Mutations in a minibinder against a DUF3859 domain-containing protein

The target is a DUF3859 domain-containing protein from Jannaschia.

Target sequence: MRHRLILATLLACAASLPAQAKVRLVEAGIVCPNDRESAGYRDAPDTEAGRIDLIAEQIEFDLYDRTVPAMEHLSFGFRVQLKADQPETEVTIVVEHPPFGERQVALEQWTQTLVGGESSLNLFTFDYPYEMVPGRWTFSIEIAGQRQVEVPFVVGDRFANANVDQTCLGNLSS

Starting binder sequence: MSDEEYEIFEEQGLGLLMKGDYDAIMSKFLGEISREEFRVLLEEAYQEILEELKDDPEKQEKVREFYNAMMELLNQ

Folding the sequences together gives this model.
Amino acid sequence: MRHRLILATLLACAASLPAQAKVRLVEAGIVCPNDRESAGYRDAPDTEAGRIDLIAEQIEFDLYDRTVPAMEHLSFGFRVQLKADQPETEVTIVVEHPPFGERQVALEQWTQTLVGGESSLNLFTFDYPYEMVPGRWTFSIEIAGQRQVEVPFVVGDRFANANVDQTCLGNLSS
Amino acid sequence: MSDEEYEIFEEQGLGLLMKGDYDAIMSKFLGEISREEFRVLLEEAYQEILEELKDDPEKQEKVREFYNAMMELLNQ
């Protein structure tokens, strides 16, 4: 059975290939604290707050560091892009962090629908003191439970990254 | 098909695998065999390769990804 042999060959070769990602990482980093008004909220029951902020896609990262100080109203995260050849796809953004809040939440997630070639900016903003827990934080994006991109961060104390102070506070002296 | 034609078919299938184009792989087989025959051959080849990889669960998982992609397309 020649077709069976060809299928077996394809399966054997697939065993040695890396998983093919449908999403690419565009950039990751830090957005300085600011007073920008939220564009609104969307329900996100799989988060401690029960909602996520709607943010403008045109926001640019101020730094590309992955060491995050515990600064109120600082944001960090990643921008990802669904590859152009993909159909309209529901993705799940996942943020893993040290447990926080009364419910000791350590994994927060929300969904988004992207069309092929569309980018998505995904930020976590320190809005509450209980969120500023030092440790390892990880942003990832999944399709149908399969991890596509993973970006680790390290959250430290308020002074964990002098570049953040230089960039976010130093700009006021120019 | 001649031996040479099967070699070309296999080479084209491998190229599609490298692109991750599972729909095109299935369409290529379905141009030659029925859906029912493809399902039977896929299951037989899958079980054989899983057994060959019994000591390598990481590779088994990659084989399962291929199999699951094919089964999703078959069940549409």
């Amino acid at each position: 059975m020649r077709h069976r042999l060809i299928l077996a060959t394809l399966l054997a070769c697939a065993a040695s290939l890396p998983a093919q990602a449908k999403v690419r990482l565009v950039e990751a980093g830090i957005v300085c604290p600011n007073d920008r008004e939220s564009a609104g909220y969307r329900d996100a029951p799989d988060t401690e707050a029960g909602r996520i902020d709607l943010i403008a896609e045109q926001i640019e990262f101020d730094l590309y560091d992955r060491t995050v100080p515990a600064m109120e109203h600082l944001s960090f995260g990643f921008r990802v892009q669904l590859k152009a050849d993909q159909p309209e796809t529901e993705v799940t953004i996942v943020v893993e962090h040290p447990p926080f809040g009364e419910r000791q939440v350590a994994l927060e997630q929300w969904t988004q629908t992207l069309v092929g070639g569309e980018s998505s900016l995904n930020l976590f903003t320190f809005d509450y003191p209980y969120e500023m827990v030092p440790g390892r934080w990880t942003f990832s994006i999944e399709i149908a439970g399969q991890r596509q991109v993973e970006v680790p961060f390290v959250v430290g104390d308020r002074f964990a990254n002098a570049n953040v102070d230089q960039t976010c506070l130093g700009n006021l002296s120019s | 098909m001649s031996d040479e034609e099967y070699e070309i078919f296999e080479e084209q299938g491998l190229g599609l695998l490298m692109k991750g184009d599972y729909d095109a792989i299935m369409s290529k087989f379905l141009g030659e065999i029925s859906r029912e025959e493809f399902r039977v051959l896929l299951e037989e080849a899958y079980q054989e390769i899983l057994e060959e990889l019994k000591d390598d669960p990481e590779k088994q998982e990659k084989v399962r990804e291929f199999y699951n992609a094919m089964m999703e397309l078959l069940n549409q």

All structures and outcomes here are computed predictions, not experimental measurements.

The first mutant is Phe29Leu. Phe29, in the binder's second helix, rests against target His3, Ile6, Leu7 and Leu10. There is reason to expect that the mutation weakens binding, and the parent sequence is kept. The mutant cannot be placed reliably on the target, perhaps because leucine fills this largely hydrophobic patch less well.

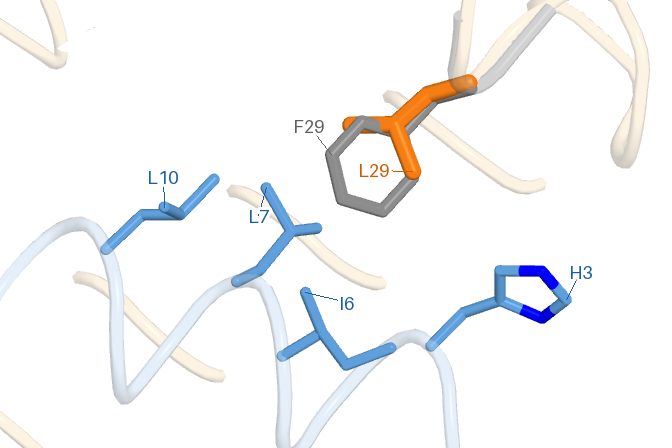
Phe29Leu beside target His3, Ile6, Leu7 and Leu10, with the old side chain gray, the new one orange and target residues blue. Throughout, dashed lines are the polar contacts of just the one model drawn; the description keeps to bonds found in a majority of the models.

Leu17Ala+Phe66Tyr changes the binder's first and fourth helices. Binder Leu17 touches target Leu10, Cys13, Ala14 and Leu17, while Phe66 touches target Leu10, Leu11 and Ala14. Set against the parent sequence, the mutant is a weaker predicted binder and is dropped. Its position on the target is uncertain. Lost hydrophobic bulk or a buried hydroxyl could be responsible.

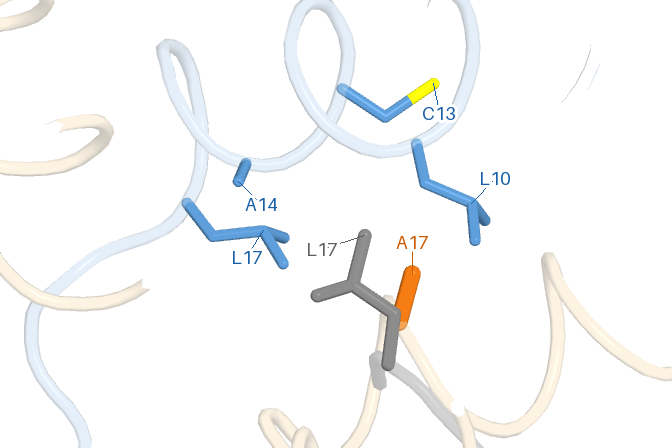
Leu17Ala beside target Leu10, Cys13, Ala14 and Leu17.

Glu32Ser shortens a second-helix residue that lies against target His3. The mutant is a comparable predicted hit, and the parent sequence stays. Serine still reaches His3, although binder Leu41 no longer does, suggesting that the carboxylate is dispensable here.

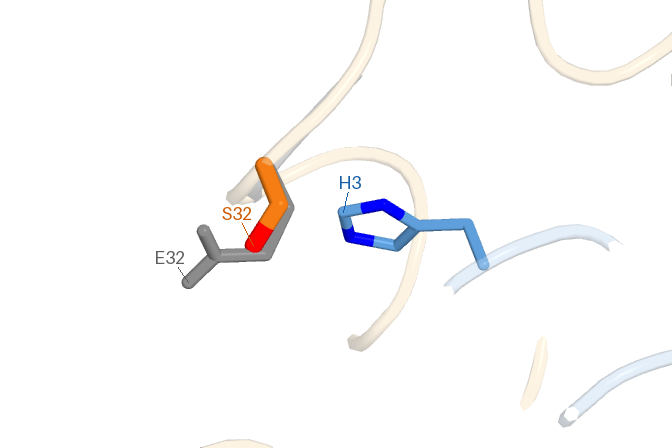
Glu32Ser beside target His3.

Asp23Gln+Ala69Glu alters residues in the second and fourth helices that have no steady target contact. Predicted association is favored over the parent sequence, and both mutations are carried forward. Gln23 hydrogen-bonds to target Arg66 and the backbone of Ala28, and Glu69 meets target Arg24. Binder Lys19 also gains a backbone hydrogen bond with target Glu150. The longer polar side chains probably extend the interface beyond the target's helix, but neither can be credited alone.

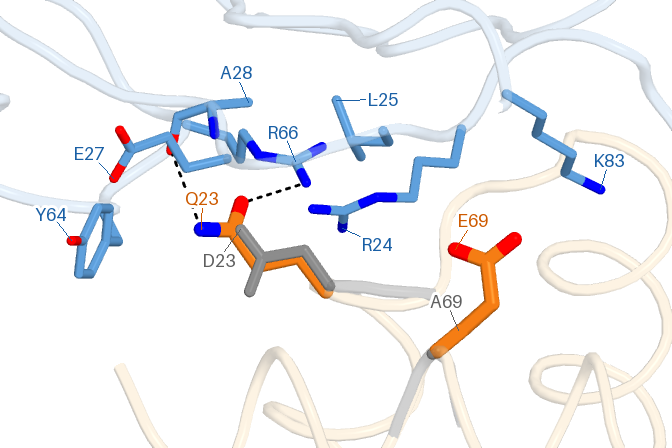
Asp23Gln+Ala69Glu with target Arg24, Ala28, Arg66 and nearby residues.

Phe29His+Glu69Tyr replaces the ring against target His3, Ile6, Leu7 and Leu10, along with the acid beside target Arg24. The modelled interaction suffers greatly, and the mutant is set aside. No dependable arrangement of the complex emerges. Histidine may be too polar for the patch, though removing the acid could also contribute.

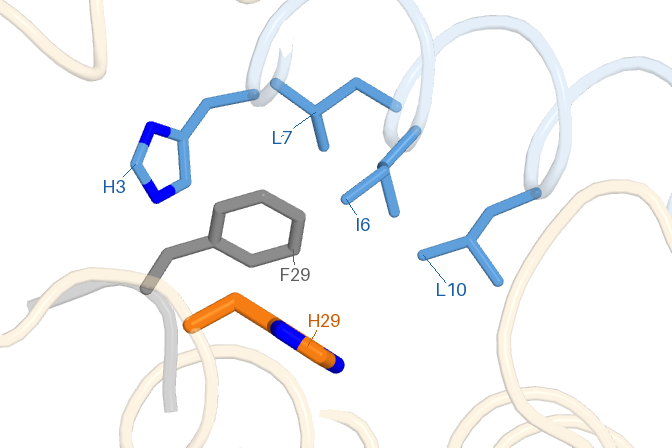
Phe29His beside target His3, Ile6, Leu7 and Leu10.

Ile33Gln changes a binder loop residue touching target His3. The mutation is expected to strengthen binding and joins the parent sequence. Glutamine keeps that contact, the backbone of binder Met1 and Ser2 now hydrogen-bonds to target Arg2, and binder Tyr6 reaches target Ile6. A polar side chain may suit the histidine better, although the new contacts lie elsewhere.

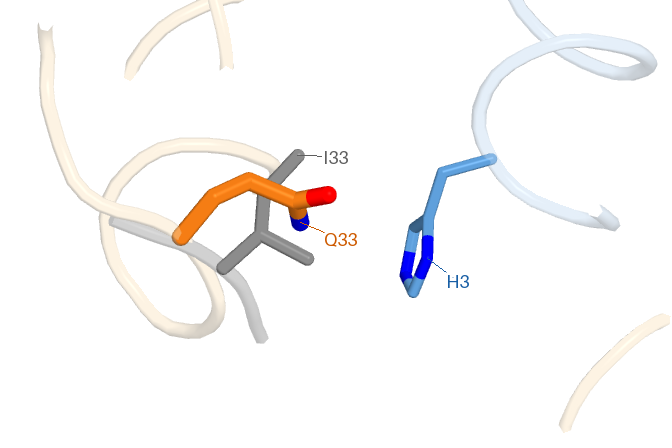
Ile33Gln beside target His3.

Leu41Asp puts an acid in the third helix, where leucine lies against target Arg4. This mutant is a weaker predicted binder than the parent sequence, which is retained. Aspartate touches Arg4 without forming a salt bridge, and the binder's N-terminal hydrogen bonds to target Arg2 disappear. The local contact does not explain the result.

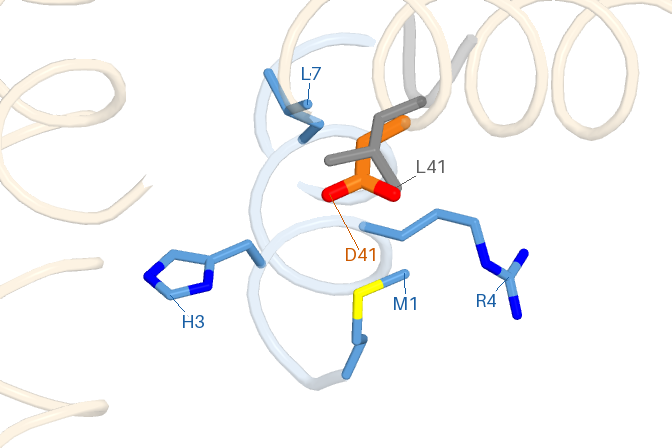
Leu41Asp with target Met1, His3, Arg4 and Leu7.

Lys19Glu+Glu32Leu reverses one charge and removes another. Lys19, in the first helix, touches target Glu150, shares a backbone hydrogen bond with it and sits near the like-charged Arg136. Binder Glu32 now hydrogen-bonds to target His3. The mutant is a far weaker predicted hit and is discarded. Its placement is unreliable. Repulsion between Glu19 and Glu150 is plausible, as is a cost from leucine's inability to hydrogen-bond with His3.

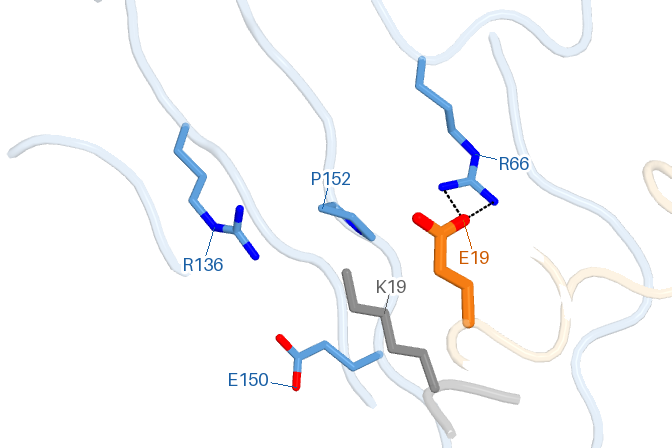
Lys19Glu with target Arg66, Arg136, Glu150 and Pro152.

Leu73Asn changes a fourth-helix residue that only grazes target Leu25 and Val26. Predicted association is strongly disfavored relative to the parent sequence, which stands. Asparagine hydrogen-bonds to target Arg24, but binder Met1, Phe9 and Gln23 lose contacts with target Arg2, His3 and Arg66, respectively. These distant losses suggest that leucine helps maintain the binder's shape or seating.

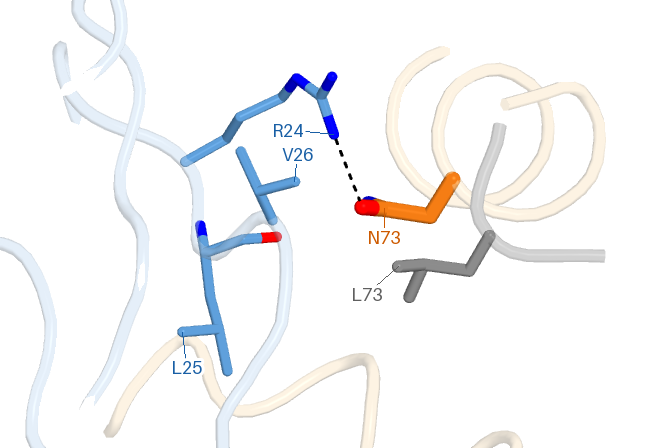
Leu73Asn beside target Arg24, Leu25 and Val26.

Phe29Tyr adds a hydroxyl to the ring facing target His3, Ile6, Leu7 and Leu10. The modelled interaction suffers badly, so phenylalanine stays. Tyrosine touches only Ile6 and Leu10, and the binder's N-terminal hydrogen bonds and Asp3 salt bridge to target Arg2 are lost. The site seems to lack room or a partner for the hydroxyl.

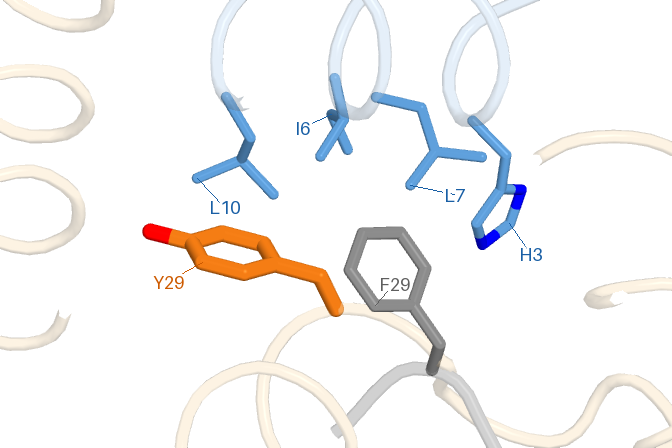
Phe29Tyr beside target His3, Ile6, Leu7 and Leu10.

Lys19Arg keeps the positive charge on the residue that contacts target Glu150 near Arg136. There is reason to expect stronger binding, and the mutant becomes the parent sequence. Arginine preserves the Glu150 contact and backbone hydrogen bond, and the close approach to Arg136 is gone. Reduced repulsion may outweigh binder Phe66 losing touch with target Leu10.

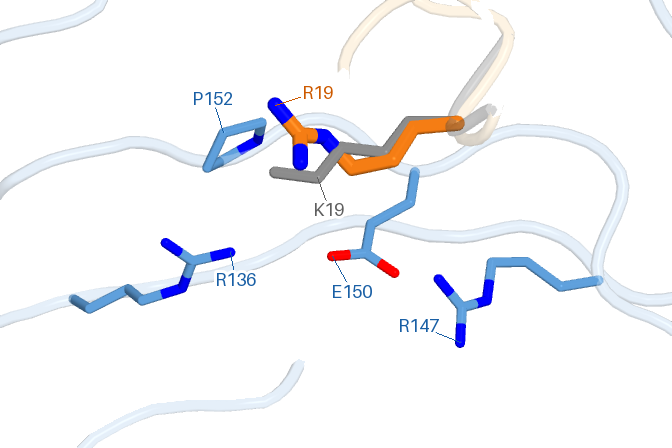
Lys19Arg with target Arg136, Arg147, Glu150 and Pro152.

Phe9Ile+Lys59Phe changes the first helix where it meets target His3 and Ile6, and the fourth where it meets target Ala15. Against the parent sequence, the mutant is a much weaker predicted binder and is not kept. Ile9 touches Ile6 but misses His3, while Phe59 still meets Ala15. Isoleucine's shorter reach is a possible cause, but the two effects cannot be separated.

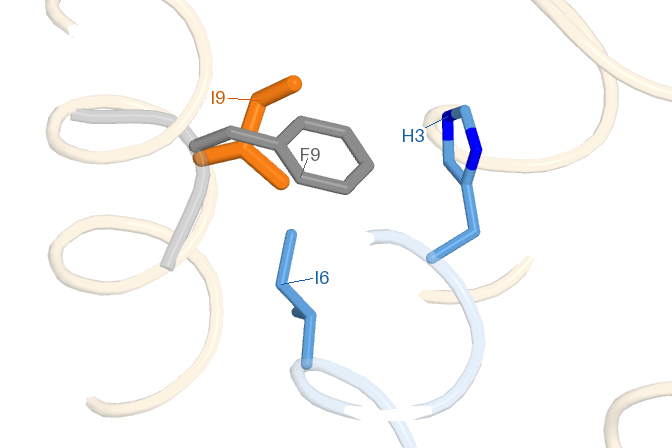
Phe9Ile beside target His3 and Ile6.

Leu73Phe enlarges the residue that brushes target Leu25 and Val26. The mutant is a far weaker predicted hit, leaving the parent sequence unchanged. The ring only skims Val26, while binder Tyr6 and Phe9 lose target Arg2 and His3, and binder Glu10 loses its hydrogen bond to target Thr9. Since asparagine also fares poorly, leucine's shape may matter as much as its hydrophobicity.

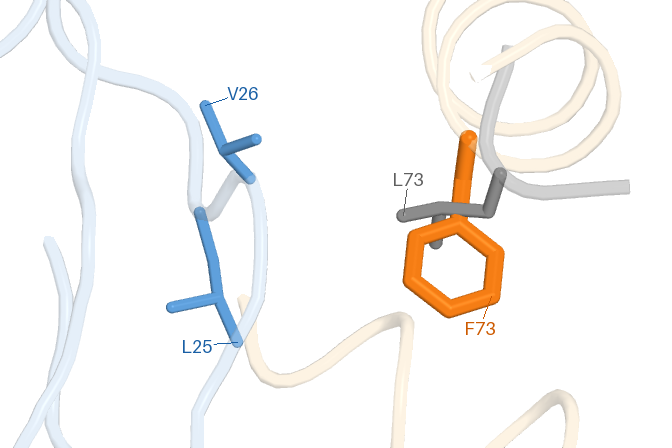
Leu73Phe beside target Leu25 and Val26.

Leu41Asp again replaces the leucine against target Arg4, now in a binder carrying Arg19. Predicted association is favored over the parent sequence, and the mutation is adopted. Aspartate still touches Arg4. Binder Glu10 and Phe29 gain contact with target Ile6 and Leu10, respectively, while binder Tyr6 loses Ile6 and Glu32 loses its hydrogen bond to target His3. The contacts do not explain the reversal, which may reflect the changed background or variability in the predictions.

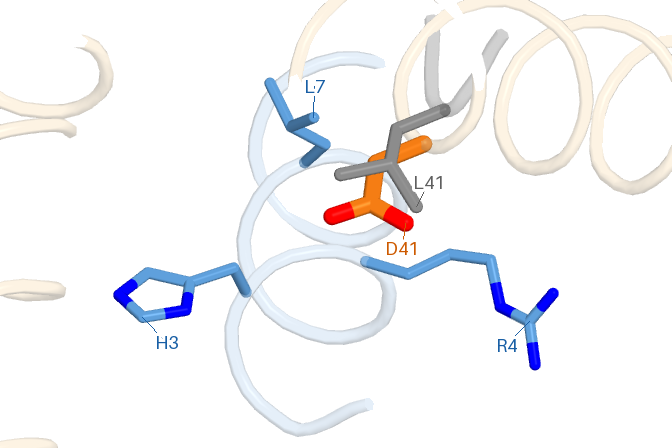
Leu41Asp with target His3, Arg4 and Leu7.

Phe29Leu is applied to this updated parent sequence, where the ring still covers target His3, Ile6, Leu7 and Leu10. The modelled interaction suffers severely, and the mutant is dropped. Leucine touches Ile6 and Leu7 and makes a backbone hydrogen bond to His3, but misses Leu10. Binder Phe9 and Glu32 lose His3, and binder Leu14 loses Leu10. The full ring appears to support the packing around it.

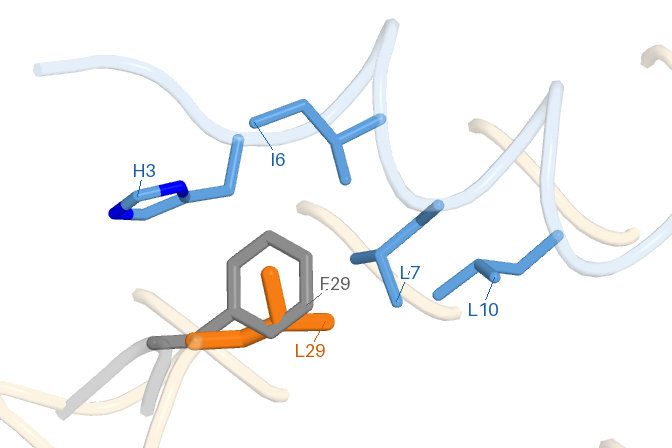
Phe29Leu beside target His3, Ile6, Leu7 and Leu10.

The best design carries Lys19Arg+Asp23Gln+Ile33Gln+Leu41Asp+Ala69Glu. It has a confidently modelled interface and is predicted to bind far better than the starting binder.

Final binder sequence: MSDEEYEIFEEQGLGLLMRGDYQAIMSKFLGEQSREEFRVDLEEAYQEILEELKDDPEKQEKVREFYNEMMELLNQ

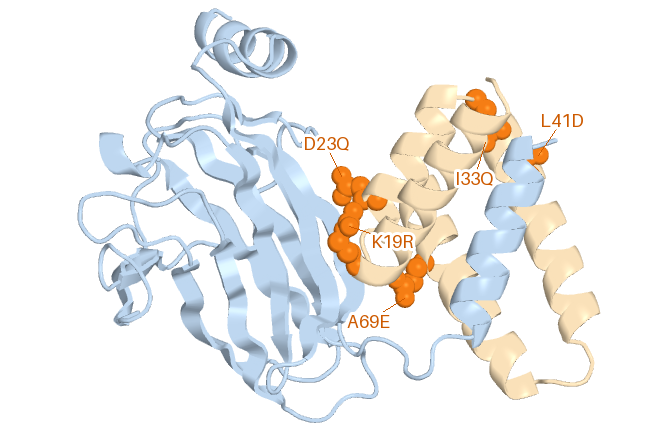
The final complex, with the target pale blue, the binder pale orange and side chains that differ from the start as orange spheres.

The predictions favor a hydrophobic surface around the target's N-terminal helix, especially Ile6, Leu7, Leu10, Leu11 and Ala14. Binder Phe29 has the clearest support, since leucine and tyrosine are each disfavored on their own. Binder Phe9, Leu14, Leu17, Phe38, Leu42, Ala45, Ile49, Val63 and Phe66 complete this surface, though none is tested individually. Binder Leu73 is also preferred, despite its minimal target contact.

Around that core, the predictions favor polar and charged residues. In the best design, binder Asp3, Asp21, Glu44, Glu69 and Glu72 form salt bridges with target Arg2, Arg66, Arg4, Lys83 and Arg24, respectively. Binder Gln23 hydrogen-bonds to the backbone of target Ala28, Gln33 suits target His3, and Arg19 suits target Glu150. Binder position 32 tolerates serine, while support for Asp41 is mixed. The predictions argue against shrinking Phe29 or making it more polar, against asparagine or phenylalanine at position 73 and, less certainly, against an acid at position 19.